Edits to an antibody Fv against a Nesterenkonia thiamine-binding protein

The binder, an antibody Fv, covered two helical stretches of a thiamine-binding protein from Nesterenkonia, together with nearby loops and a little of a strand. This surface mixed acidic side chains and arginines with small and nonpolar residues. All structures were computed, and every change in binding reflects a model's assessment of the predicted interface, with nothing measured.

Target sequence: MLVAFSVAPATADTPEGSVSAAVAEAVRIVRASGLPHETTSMFTTLEGEWDEVFEVIRRATDAVTAVSSRVSLVIKADIRPGFTHQLTEKVTRLEQQLNRE

Starting design: VH: QVQLVQSGAEVKKPGASVKVSCKASGYSFTFFPISWVRQAPGQGLEWMGWIDPYYSKTSYNQKLQGRVTMTTDTSTSTAYMELRSLRSDDTAVYYCARHQGIFQYPLAYWGQGTLVTVSS VL: DIVMTQSPDSLAVSLGERATINCKSSQSLFSSYKQKNLLTWYQQKPGQPPKLLIYWASTRASGVPDRFSGSGSGTDFTLTISSLQAEDVAVYYCQSSDKDSSTFGQGTKLEIK

This is the structural model for those sequences.
Amino acid sequence: MLVAFSVAPATADTPEGSVSAAVAEAVRIVRASGLPHETTSMFTTLEGEWDEVFEVIRRATDAVTAVSSRVSLVIKADIRPGFTHQLTEKVTRLEQQLNRE
Amino acid sequence: QVQLVQSGAEVKKPGASVKVSCKASGYSFTFFPISWVRQAPGQGLEWMGWIDPYYSKTSYNQKLQGRVTMTTDTSTSTAYMELRSLRSDDTAVYYCARHQGIFQYPLAYWGQGTLVTVSS
Amino acid sequence: DIVMTQSPDSLAVSLGERATINCKSSQSLFSSYKQKNLLTWYQQKPGQPPKLLIYWASTRASGVPDRFSGSGSGTDFTLTISSLQAEDVAVYYCQSSDKDSSTFGQGTKLEIK
């Protein structure tokens, strides 16, 4: 399945420095997952099975709930049984750009 | 640098238990599962199981499932493997090894090994 | 349970010559989801822990020399050392692994002839 998600604090009282750190942590979690992925300005896209993708999304969300009492999570999934490799070329280019860690 | 440093060699009698530690450094400890692998003298490698420190979730080799417990202490970045009801055929070098990723099972980094000798 | 069988059990090869080690699995290691064969090779020198050599059947790990290559698919896999060097004396293991199980081959001891 191909899944796009966005996670953000849903409260105005969260310090901006804490938000930046939480977003960085969420990005590190996505990178450590080993799943094909791509990050844009609005969404992170993952490719994987149900349990794999939703586990990564859950861990990324936990990083934001660590600094915010309320979190907005938006998920869009494209579920096509029997199809894979929708991100392979994009993930390769993105990982080369993000390989500073 | 990713490093896994294990506790020292142990000598045990049959029926006892052993707990081997594996201290991790150079990475975010909760981001990667750790497997335990053992090697009897002159023999091949045997996978014992893994632990994901994020939830302390484990998966054990069924041949060992009644005798092995894997735990972590995230405050010290240390994984533990306890093997109970020791038998002489549990004499082996015990390795910890970090996975490449949460869903990537190749063992990218290995500890130095811990010799456990079980003798009467 | 997947059974992993290596051949030969031991191999002697002259310096600079090609070494070939085979690994067979009792069932296919191809993951249709990952589009990869989930077969890993390790090198273990005497008195040392194993070292990751090749994963996904053919991808070299970081720092592994070009003379090491992996090939094969499904149930039949090969590790090739194109020009054997003295430091390549080791026991080589193949491994199948997924979420629920992991199995090593019995090992192949490589020596200089």
């Amino acid at each position: 399945m191909l899944v796009a998600f966005s996670v953000a604090p849903a409260t105005a009282d969260t310090p901006e420095g804490s938000v930046s750190a939480a977003v960085a942590e969420a990005v590190r979690i996505v990178r450590a997952s080993g799943l094909p992925h791509e990050t844009t300005s609005m969404f992170t896209t993952l490719e994987g099975e149900w349990d794999e993708v939703f586990e990564v999304i859950r861990r990324a969300t936990d990083a934001v709930t660590a600094v915010s009492s309320r979190v907005s999570l938006v998920i869009k999934a494209d579920i096509r049984p029997g199809f894979t490799h929708q991100l392979t070329e994009k993930v390769t280019r993105l990982e080369q750009q993000l390989n500073r860690e | 640098q990713v490093q896994l440093v294990q506790s020292g060699a142990e000598v045990k009698k049959p029926g006892a238990s052993v707990k081997v530690s594996c201290k991790a450094s150079g990475y975010s400890f909760t981001f990667f599962p750790i497997s335990w692998v053992r090697q009897a003298p002159g023999q091949g490698l045997e996978w014992m199981g893994w632990i994901d420190p994020y939830y302390s979730k484990t998966s054990y080799n069924q041949k060992l499932q009644g005798r092995v417990t894997m735990t972590t202490d995230t405050s010290t970045s240390t994984a533990y493997m306890e093997l109970r009801s020791l038998r002489s055929d549990d004499t082996a070098v015990y390795y910890c090894a970090r996975h490449q990723g949460i869903f990537q099972y190749p063992l990218a980094y290995w500890g130095q090994g811990t010799l456990v000798t079980v003798s009467s | 349970d997947i059974v992993m069988t290596q051949s030969p059990d031991s191999l002697a090869v002259s310096l600079g010559e090609r070494a070939t080690i085979n690994c067979k699995s009792s069932q296919s290691l191809f993951s249709s989801y990952k589009q990869k064969n989930l077969l890993t090779w390790y090198q273990q020198k005497p008195g040392q822990p194993p070292k990751l050599l090749i994963y996904w059947a053919s991808t070299r790990a970081s720092g592994v020399p070009d003379r090491f290559s992996g090939s094969g698919s499904g149930t039949d896999f090969t590790l090739t050392i194109s020009s054997l060097q003295a430091e390549d004396v080791a026991v080589y293991y193949c491994q199948s692994s997924d979420k629920d199980s992991s199995t090593f081959g019995q090992g192949t001891k490589l020596e200089i002839k």

Residues are numbered sequentially along each chain, not by an antibody scheme. Binder residues are marked heavy-chain or light-chain, and all others belong to the target. Each variant was built from and compared with the parent, the best design at that point.

In the starting model, heavy-chain F31 and F32 lay against the helix carrying A32, while heavy-chain D52, Y54 and Y55 met the charged helix running from E52 to D62. Heavy-chain CDR-H3 reached both helices, and light-chain CDR-L1 touched the region around E49 and H85.

The first variant, heavy-chain G101->F/F103->K, ranked worse than the parent. Heavy-chain G101 had grazed A32 and S33, and heavy-chain F103 had rested against L35, E52 and E55. The variant could not be placed reliably on the target, so its contacts were unknown. A phenyl ring may have been too large for the glycine's place, although the two edits were not separated.

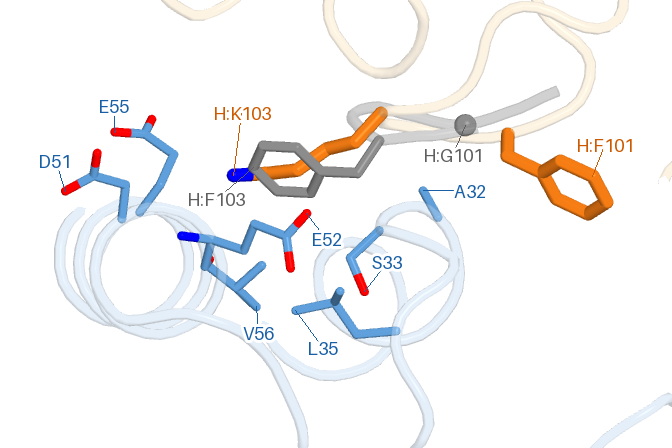
Heavy-chain G101->F/F103->K laid onto the parent's pose near target A32, S33, L35, E52 and E55, with old side chains gray, new ones orange and target residues blue. Each close-up shows one of several predicted models, with close polar atoms joined by dashes; the text goes by what most predictions agree on, which may be fewer bonds.

Heavy-chain F103->K with light-chain Y33->D left the ranking about the same. The lysine lay against acidic D51, E52 and E55, a reasonable setting for a positive charge, but no longer met L35. The aspartate only brushed E49, where the tyrosine had hydrogen-bonded to E52 and the backbone of E47 and G48. The binder shifted, losing the salt bridge from heavy-chain D52 to R59 and gaining a backbone hydrogen bond from heavy-chain F31 to R59. Gains and losses may have cancelled, and the parent was retained.

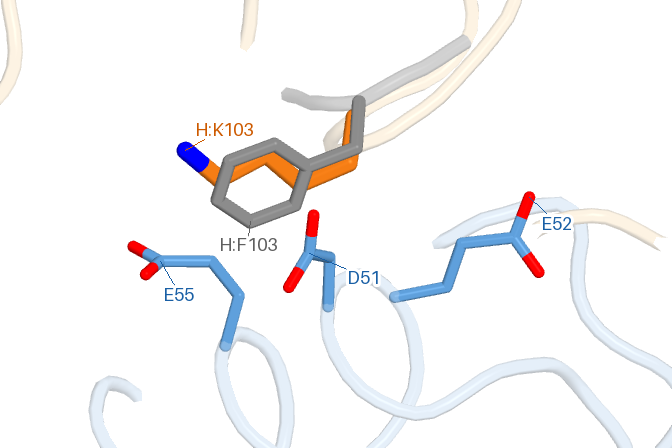
Heavy-chain F103->K beside target D51, E52 and E55, with the parent laid onto the variant's pose.

With heavy-chain G101->A alone, predicted affinity rose. The alanine kept the glycine's light contact with A32 and S33 and extended it to G34. So small a difference hardly explained the gain, but a methyl group may have fitted this close approach while limiting the flexibility of CDR-H3. This variant became the parent.

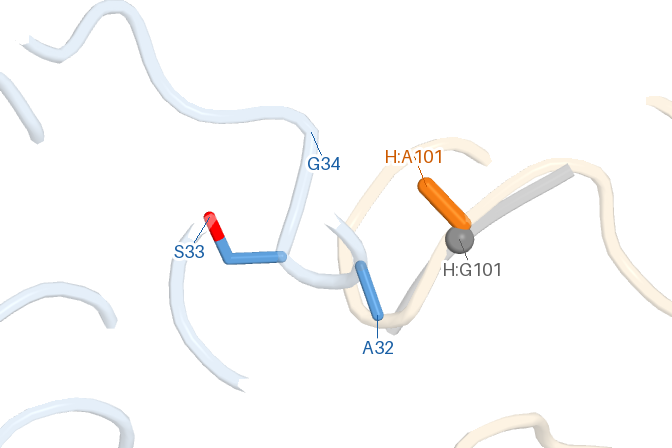
Heavy-chain G101->A next to target A32, S33 and G34.

Heavy-chain F31->I/F103->I ranked lower. Of E25, R28, I29 and A32, which heavy-chain F31 had covered, the isoleucine held only R28. Heavy-chain I103 kept the parent's backbone hydrogen bond to S33 and still lay on L35 and E52, but lost its packing with S33 and E55. The hydrogen bonds from heavy-chain Y54 to D62 and heavy-chain Y55 to E55 also disappeared. Reduced coverage and these indirect losses could both have contributed, and neither edit could be singled out.

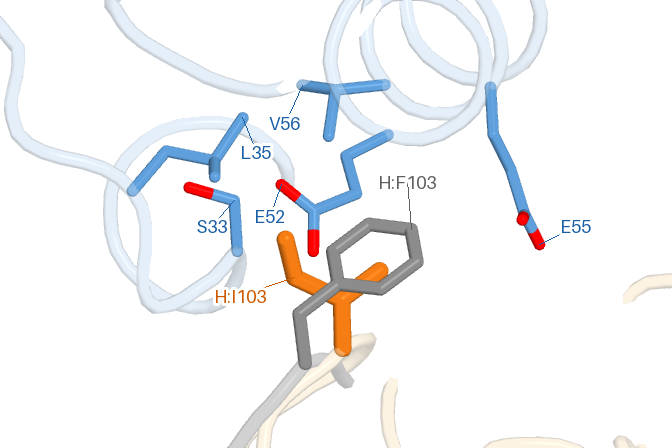
Heavy-chain F103->I among target S33, L35, E52, E55 and V56.

Predicted affinity fell for heavy-chain I102->Y with light-chain K34->R. The tyrosine preserved the backbone hydrogen bond to A32 and added a hydrogen bond to R59, but no longer packed against A32. The arginine bonded to the backbone of G34 in place of the lysine's salt bridge with E52. Heavy-chain Q104 also gave up its contacts with G34 to heavy-chain Y105. The new hydrogen bonds apparently did not repay the lost ion pair and close fit.

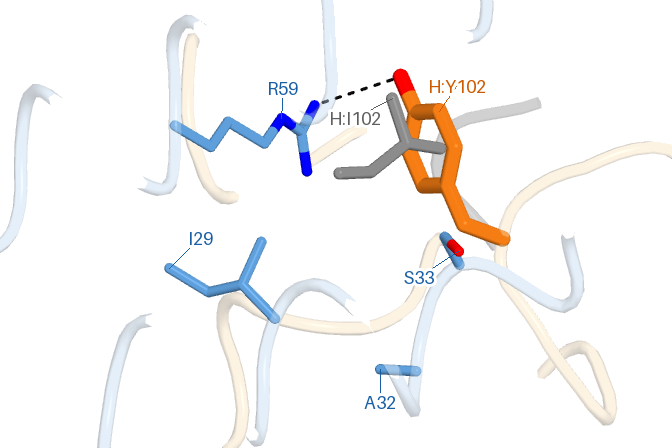
Heavy-chain I102->Y near target I29, A32, S33 and R59.

The pairing of heavy-chain Y54->E and light-chain Y33->R ranked far worse. Heavy-chain Y54 had lain along R59 and hydrogen-bonded to D62. Glutamate still touched R59, but lost the bond and brought a negative charge toward the aspartate. The light-chain arginine formed a salt bridge with E52 while giving up the tyrosine's bonds to the backbone of M1, G48 and E49. Adding a complementary charge was not enough to offset the other changes.

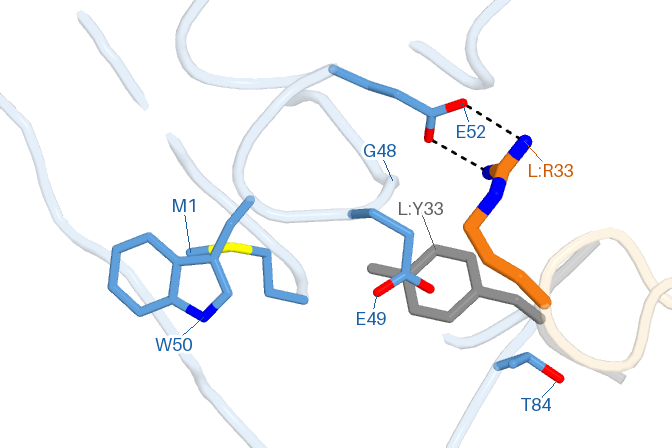
Light-chain Y33->R near target M1, G48, E49 and E52.

On its own, heavy-chain Y54->V caused a large fall in predicted affinity. Valine scarcely reached R59 and had no hydroxyl for D62. Heavy-chain Y55 took over the contacts with R59 and D62 but abandoned its hydrogen bonds to E55 and R58, and heavy-chain D52 came close to the like-charged E55. Tyrosine therefore seemed to serve twice, offering a flat ring to the arginine and a donor to the aspartate, while also keeping its neighbor in place.

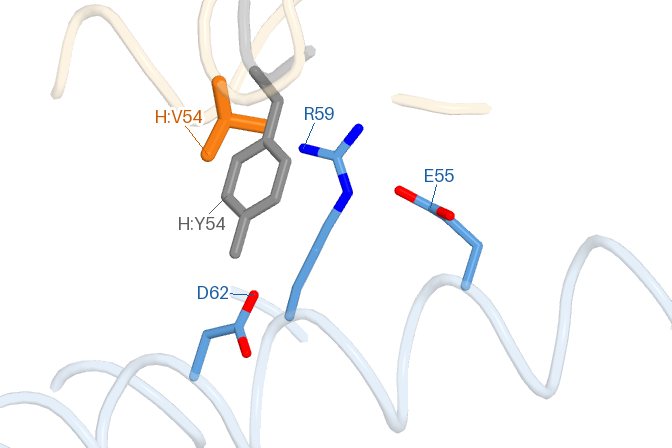
Heavy-chain Y54->V facing target E55, R59 and D62.

Heavy-chain Y54->L/F103->Y ranked far lower, and the model found no dependable binding arrangement. Leucine could not have reproduced the hydrogen bond to D62, and the tyrosine added a hydroxyl to a ring that had sat against S33, L35, E52 and E55. The valine result suggested that losing heavy-chain Y54 could account for much of the decline, leaving the effect of the second edit unknown.

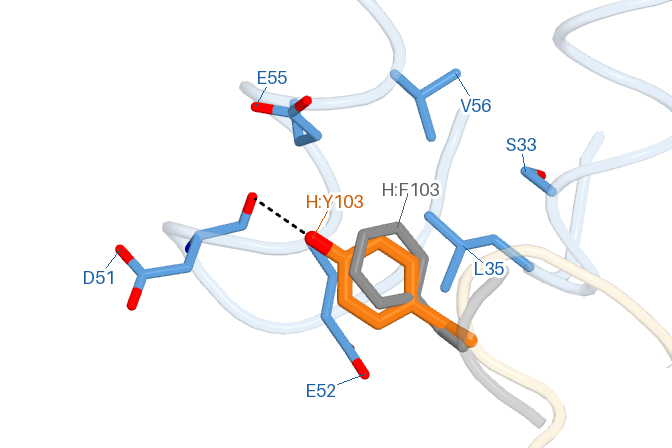
Heavy-chain F103->Y among target S33, L35, D51, E52 and E55.

Predicted affinity dropped sharply with heavy-chain F31->P/D52->Y, which likewise could not be positioned with confidence. The edits removed the ring lying on the A32 helix and the carboxylate paired with R59. Proline may have distorted CDR-H1, or the bulky, uncharged tyrosine may have been a poor partner for R59 at that position. The variant did not distinguish these possibilities.

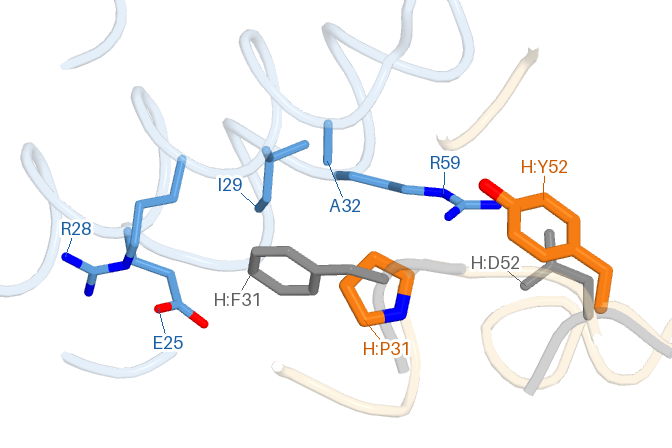
Heavy-chain F31->P/D52->Y laid onto the parent's pose near target E25, R28, I29, A32 and R59.

The single edit heavy-chain Y54->P ranked worse. Proline stayed against R59 but could not bond to D62. As with valine, heavy-chain Y55 switched to R59 and D62 at the expense of its bonds to E55 and R58, and heavy-chain D52 approached E55. The retained contact with R59 might explain why the penalty was smaller than for valine, but the tyrosine was again preferred.

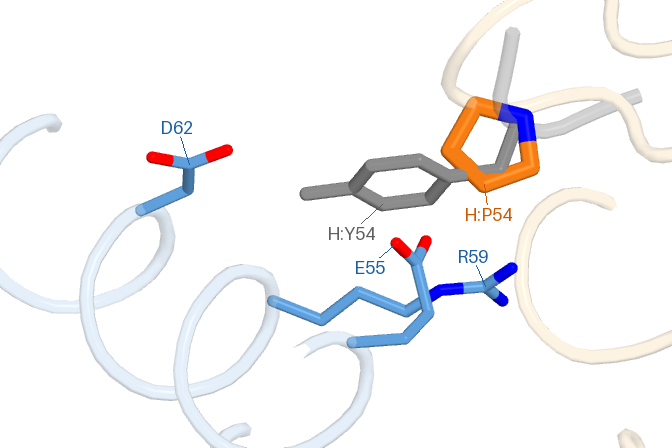
Heavy-chain Y54->P facing target E55, R59 and D62.

For heavy-chain A101->R, predicted affinity fell steeply. The arginine left the alanine's site beside A32, S33 and G34 and formed a salt bridge with E52. The whole binder moved, so that heavy-chain F31 lost E25 and R28 and heavy-chain F32 lost A32. Together with the alanine and phenylalanine variants, this suggested that the position had room only for a small side chain, even when a larger one found an opposite charge.

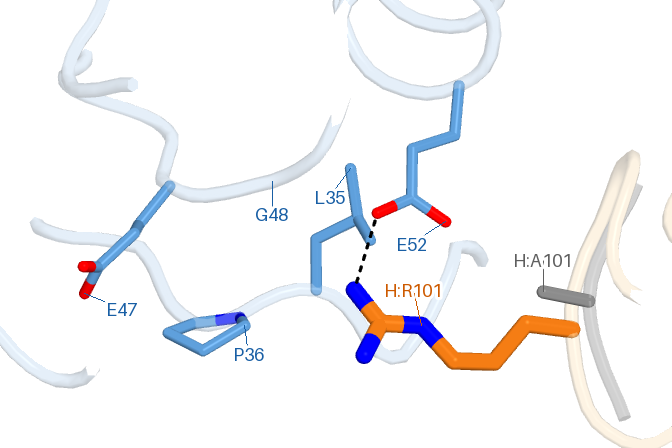
Heavy-chain A101->R near target L35, E47, G48 and E52, with the parent laid onto the variant's pose.

Heavy-chain F31->T with light-chain L38->Y ranked higher. Threonine made only glancing contact with E25, A32 and R59, much less than the phenylalanine had made with its helix, and light-chain position 38 had no consistent target contact before or after. The contacts thus did not explain the gain. A small polar residue may have suited the charged surroundings, or the tyrosine may have supported the binder's loops from within. Both edits passed into the new parent.

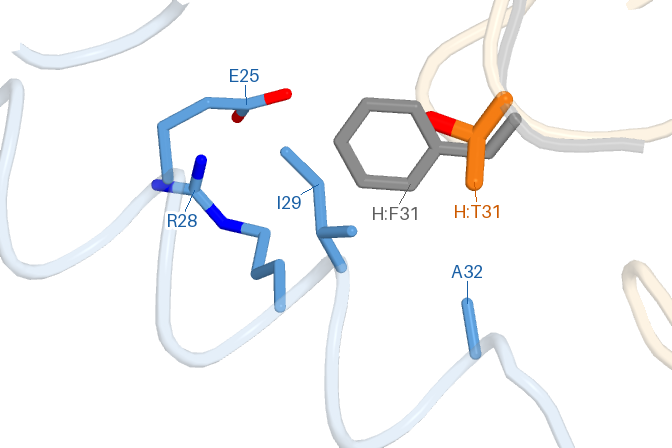
Heavy-chain F31->T beside target E25, R28, I29 and A32.

Predicted affinity was essentially unchanged by heavy-chain S28->T with light-chain Y33->T. The heavy-chain threonine skimmed R28 as well as the serine's partner, E25. The light-chain threonine lost the tyrosine's hydrogen bonds to the backbone of M1 and G48 and kept only faint contact with E49 and T84. Neither edit was adopted from this variant.

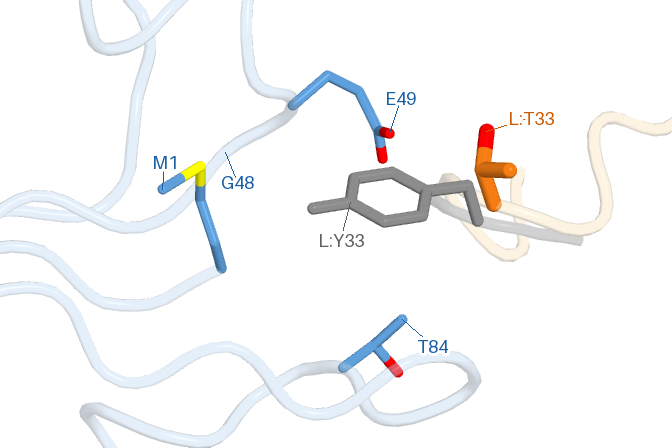
Light-chain Y33->T, from the double edit, near target M1, G48, E49 and T84.

Light-chain Y33->T alone also ranked level with the parent, which was kept. Here the threonine lay against E49 and hydrogen-bonded to it, while light-chain Q35 picked up contact with T84. These interactions may have compensated for the missing ring. The tyrosine's many contacts appeared more replaceable than those of heavy-chain Y54.

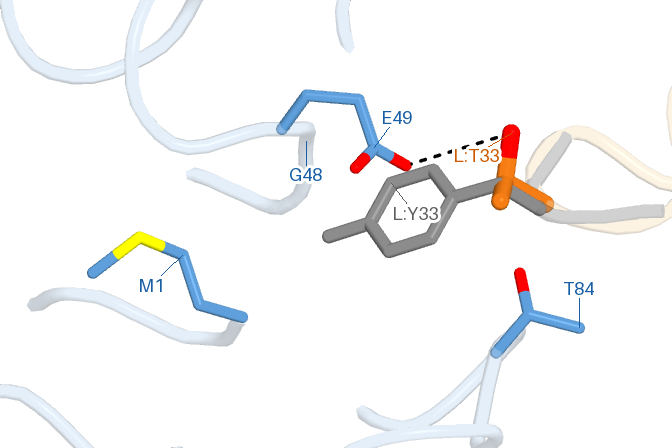
Light-chain Y33->T as a single edit, near target M1, G48, E49 and T84.

Heavy-chain S28->T with light-chain S31->K ranked better and became the parent. The threonine's slight contact was with R28 instead of E25, and neither serine nor lysine at light-chain position 31 touched the target steadily. Light-chain Y33 even lost its contacts with M1 and G48, so direct interactions offered no clear explanation. The lysine may have been attracted at a distance to the acidic region around E49 and E52, but it was never tested alone.

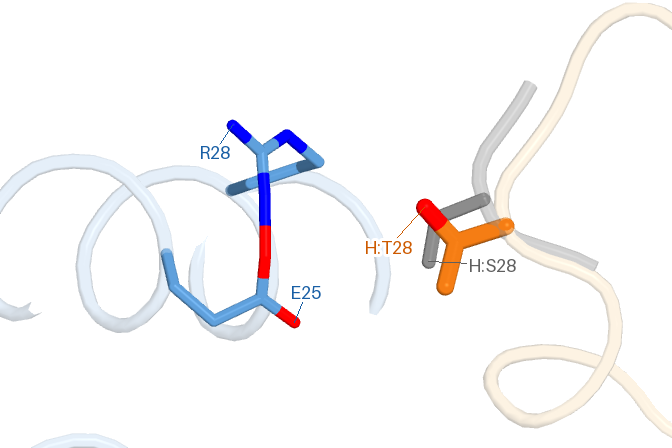
Heavy-chain S28->T near target E25 and R28.

This last variant was the best overall and ranked far better than the starting design, with a confidently predicted interface. It carried heavy-chain S28->T/F31->T/G101->A and light-chain S31->K/L38->Y.

Final design: VH: QVQLVQSGAEVKKPGASVKVSCKASGYTFTTFPISWVRQAPGQGLEWMGWIDPYYSKTSYNQKLQGRVTMTTDTSTSTAYMELRSLRSDDTAVYYCARHQAIFQYPLAYWGQGTLVTVSS VL: DIVMTQSPDSLAVSLGERATINCKSSQSLFKSYKQKNYLTWYQQKPGQPPKLLIYWASTRASGVPDRFSGSGSGTDFTLTISSLQAEDVAVYYCQSSDKDSSTFGQGTKLEIK

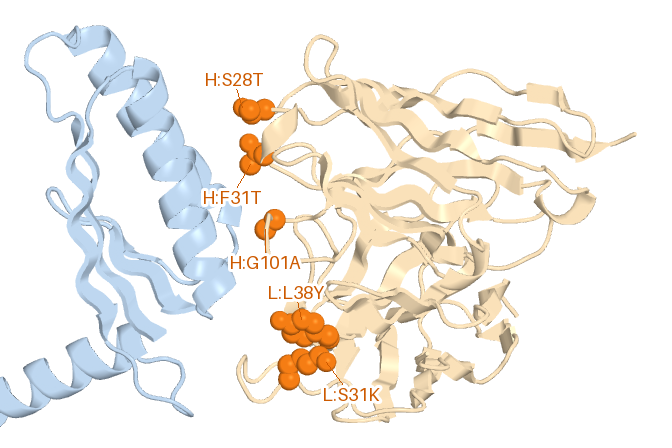
The final complex, with the target pale blue, the binder pale orange and side chains that differ from the start shown as orange spheres.

Overall, the predictions favored a binder that held both target helices. On the charged helix, the clearest preference was for tyrosine at heavy-chain position 54, lying on R59 and bonding to D62. The best design also kept heavy-chain D52 paired with R59, heavy-chain Y55 bonded to E55 and light-chain K34 paired with E52, although these were not tested singly. At A32 to L35, the predictions favored a small alanine at heavy-chain position 101, alongside nonpolar heavy-chain I102 and F103, whose backbones bonded to A32 and S33. Heavy-chain F32 on A32 and heavy-chain Q104 on G34 completed this patch.

The edges were more permissive, since heavy-chain position 31 accepted a threonine whose backbone bonded to R59, and light-chain position 33 accepted tyrosine or threonine. The predictions disfavored replacing heavy-chain Y54, placing a bulky residue at heavy-chain position 101, and gaining a salt bridge to E52 at the cost of the existing fit.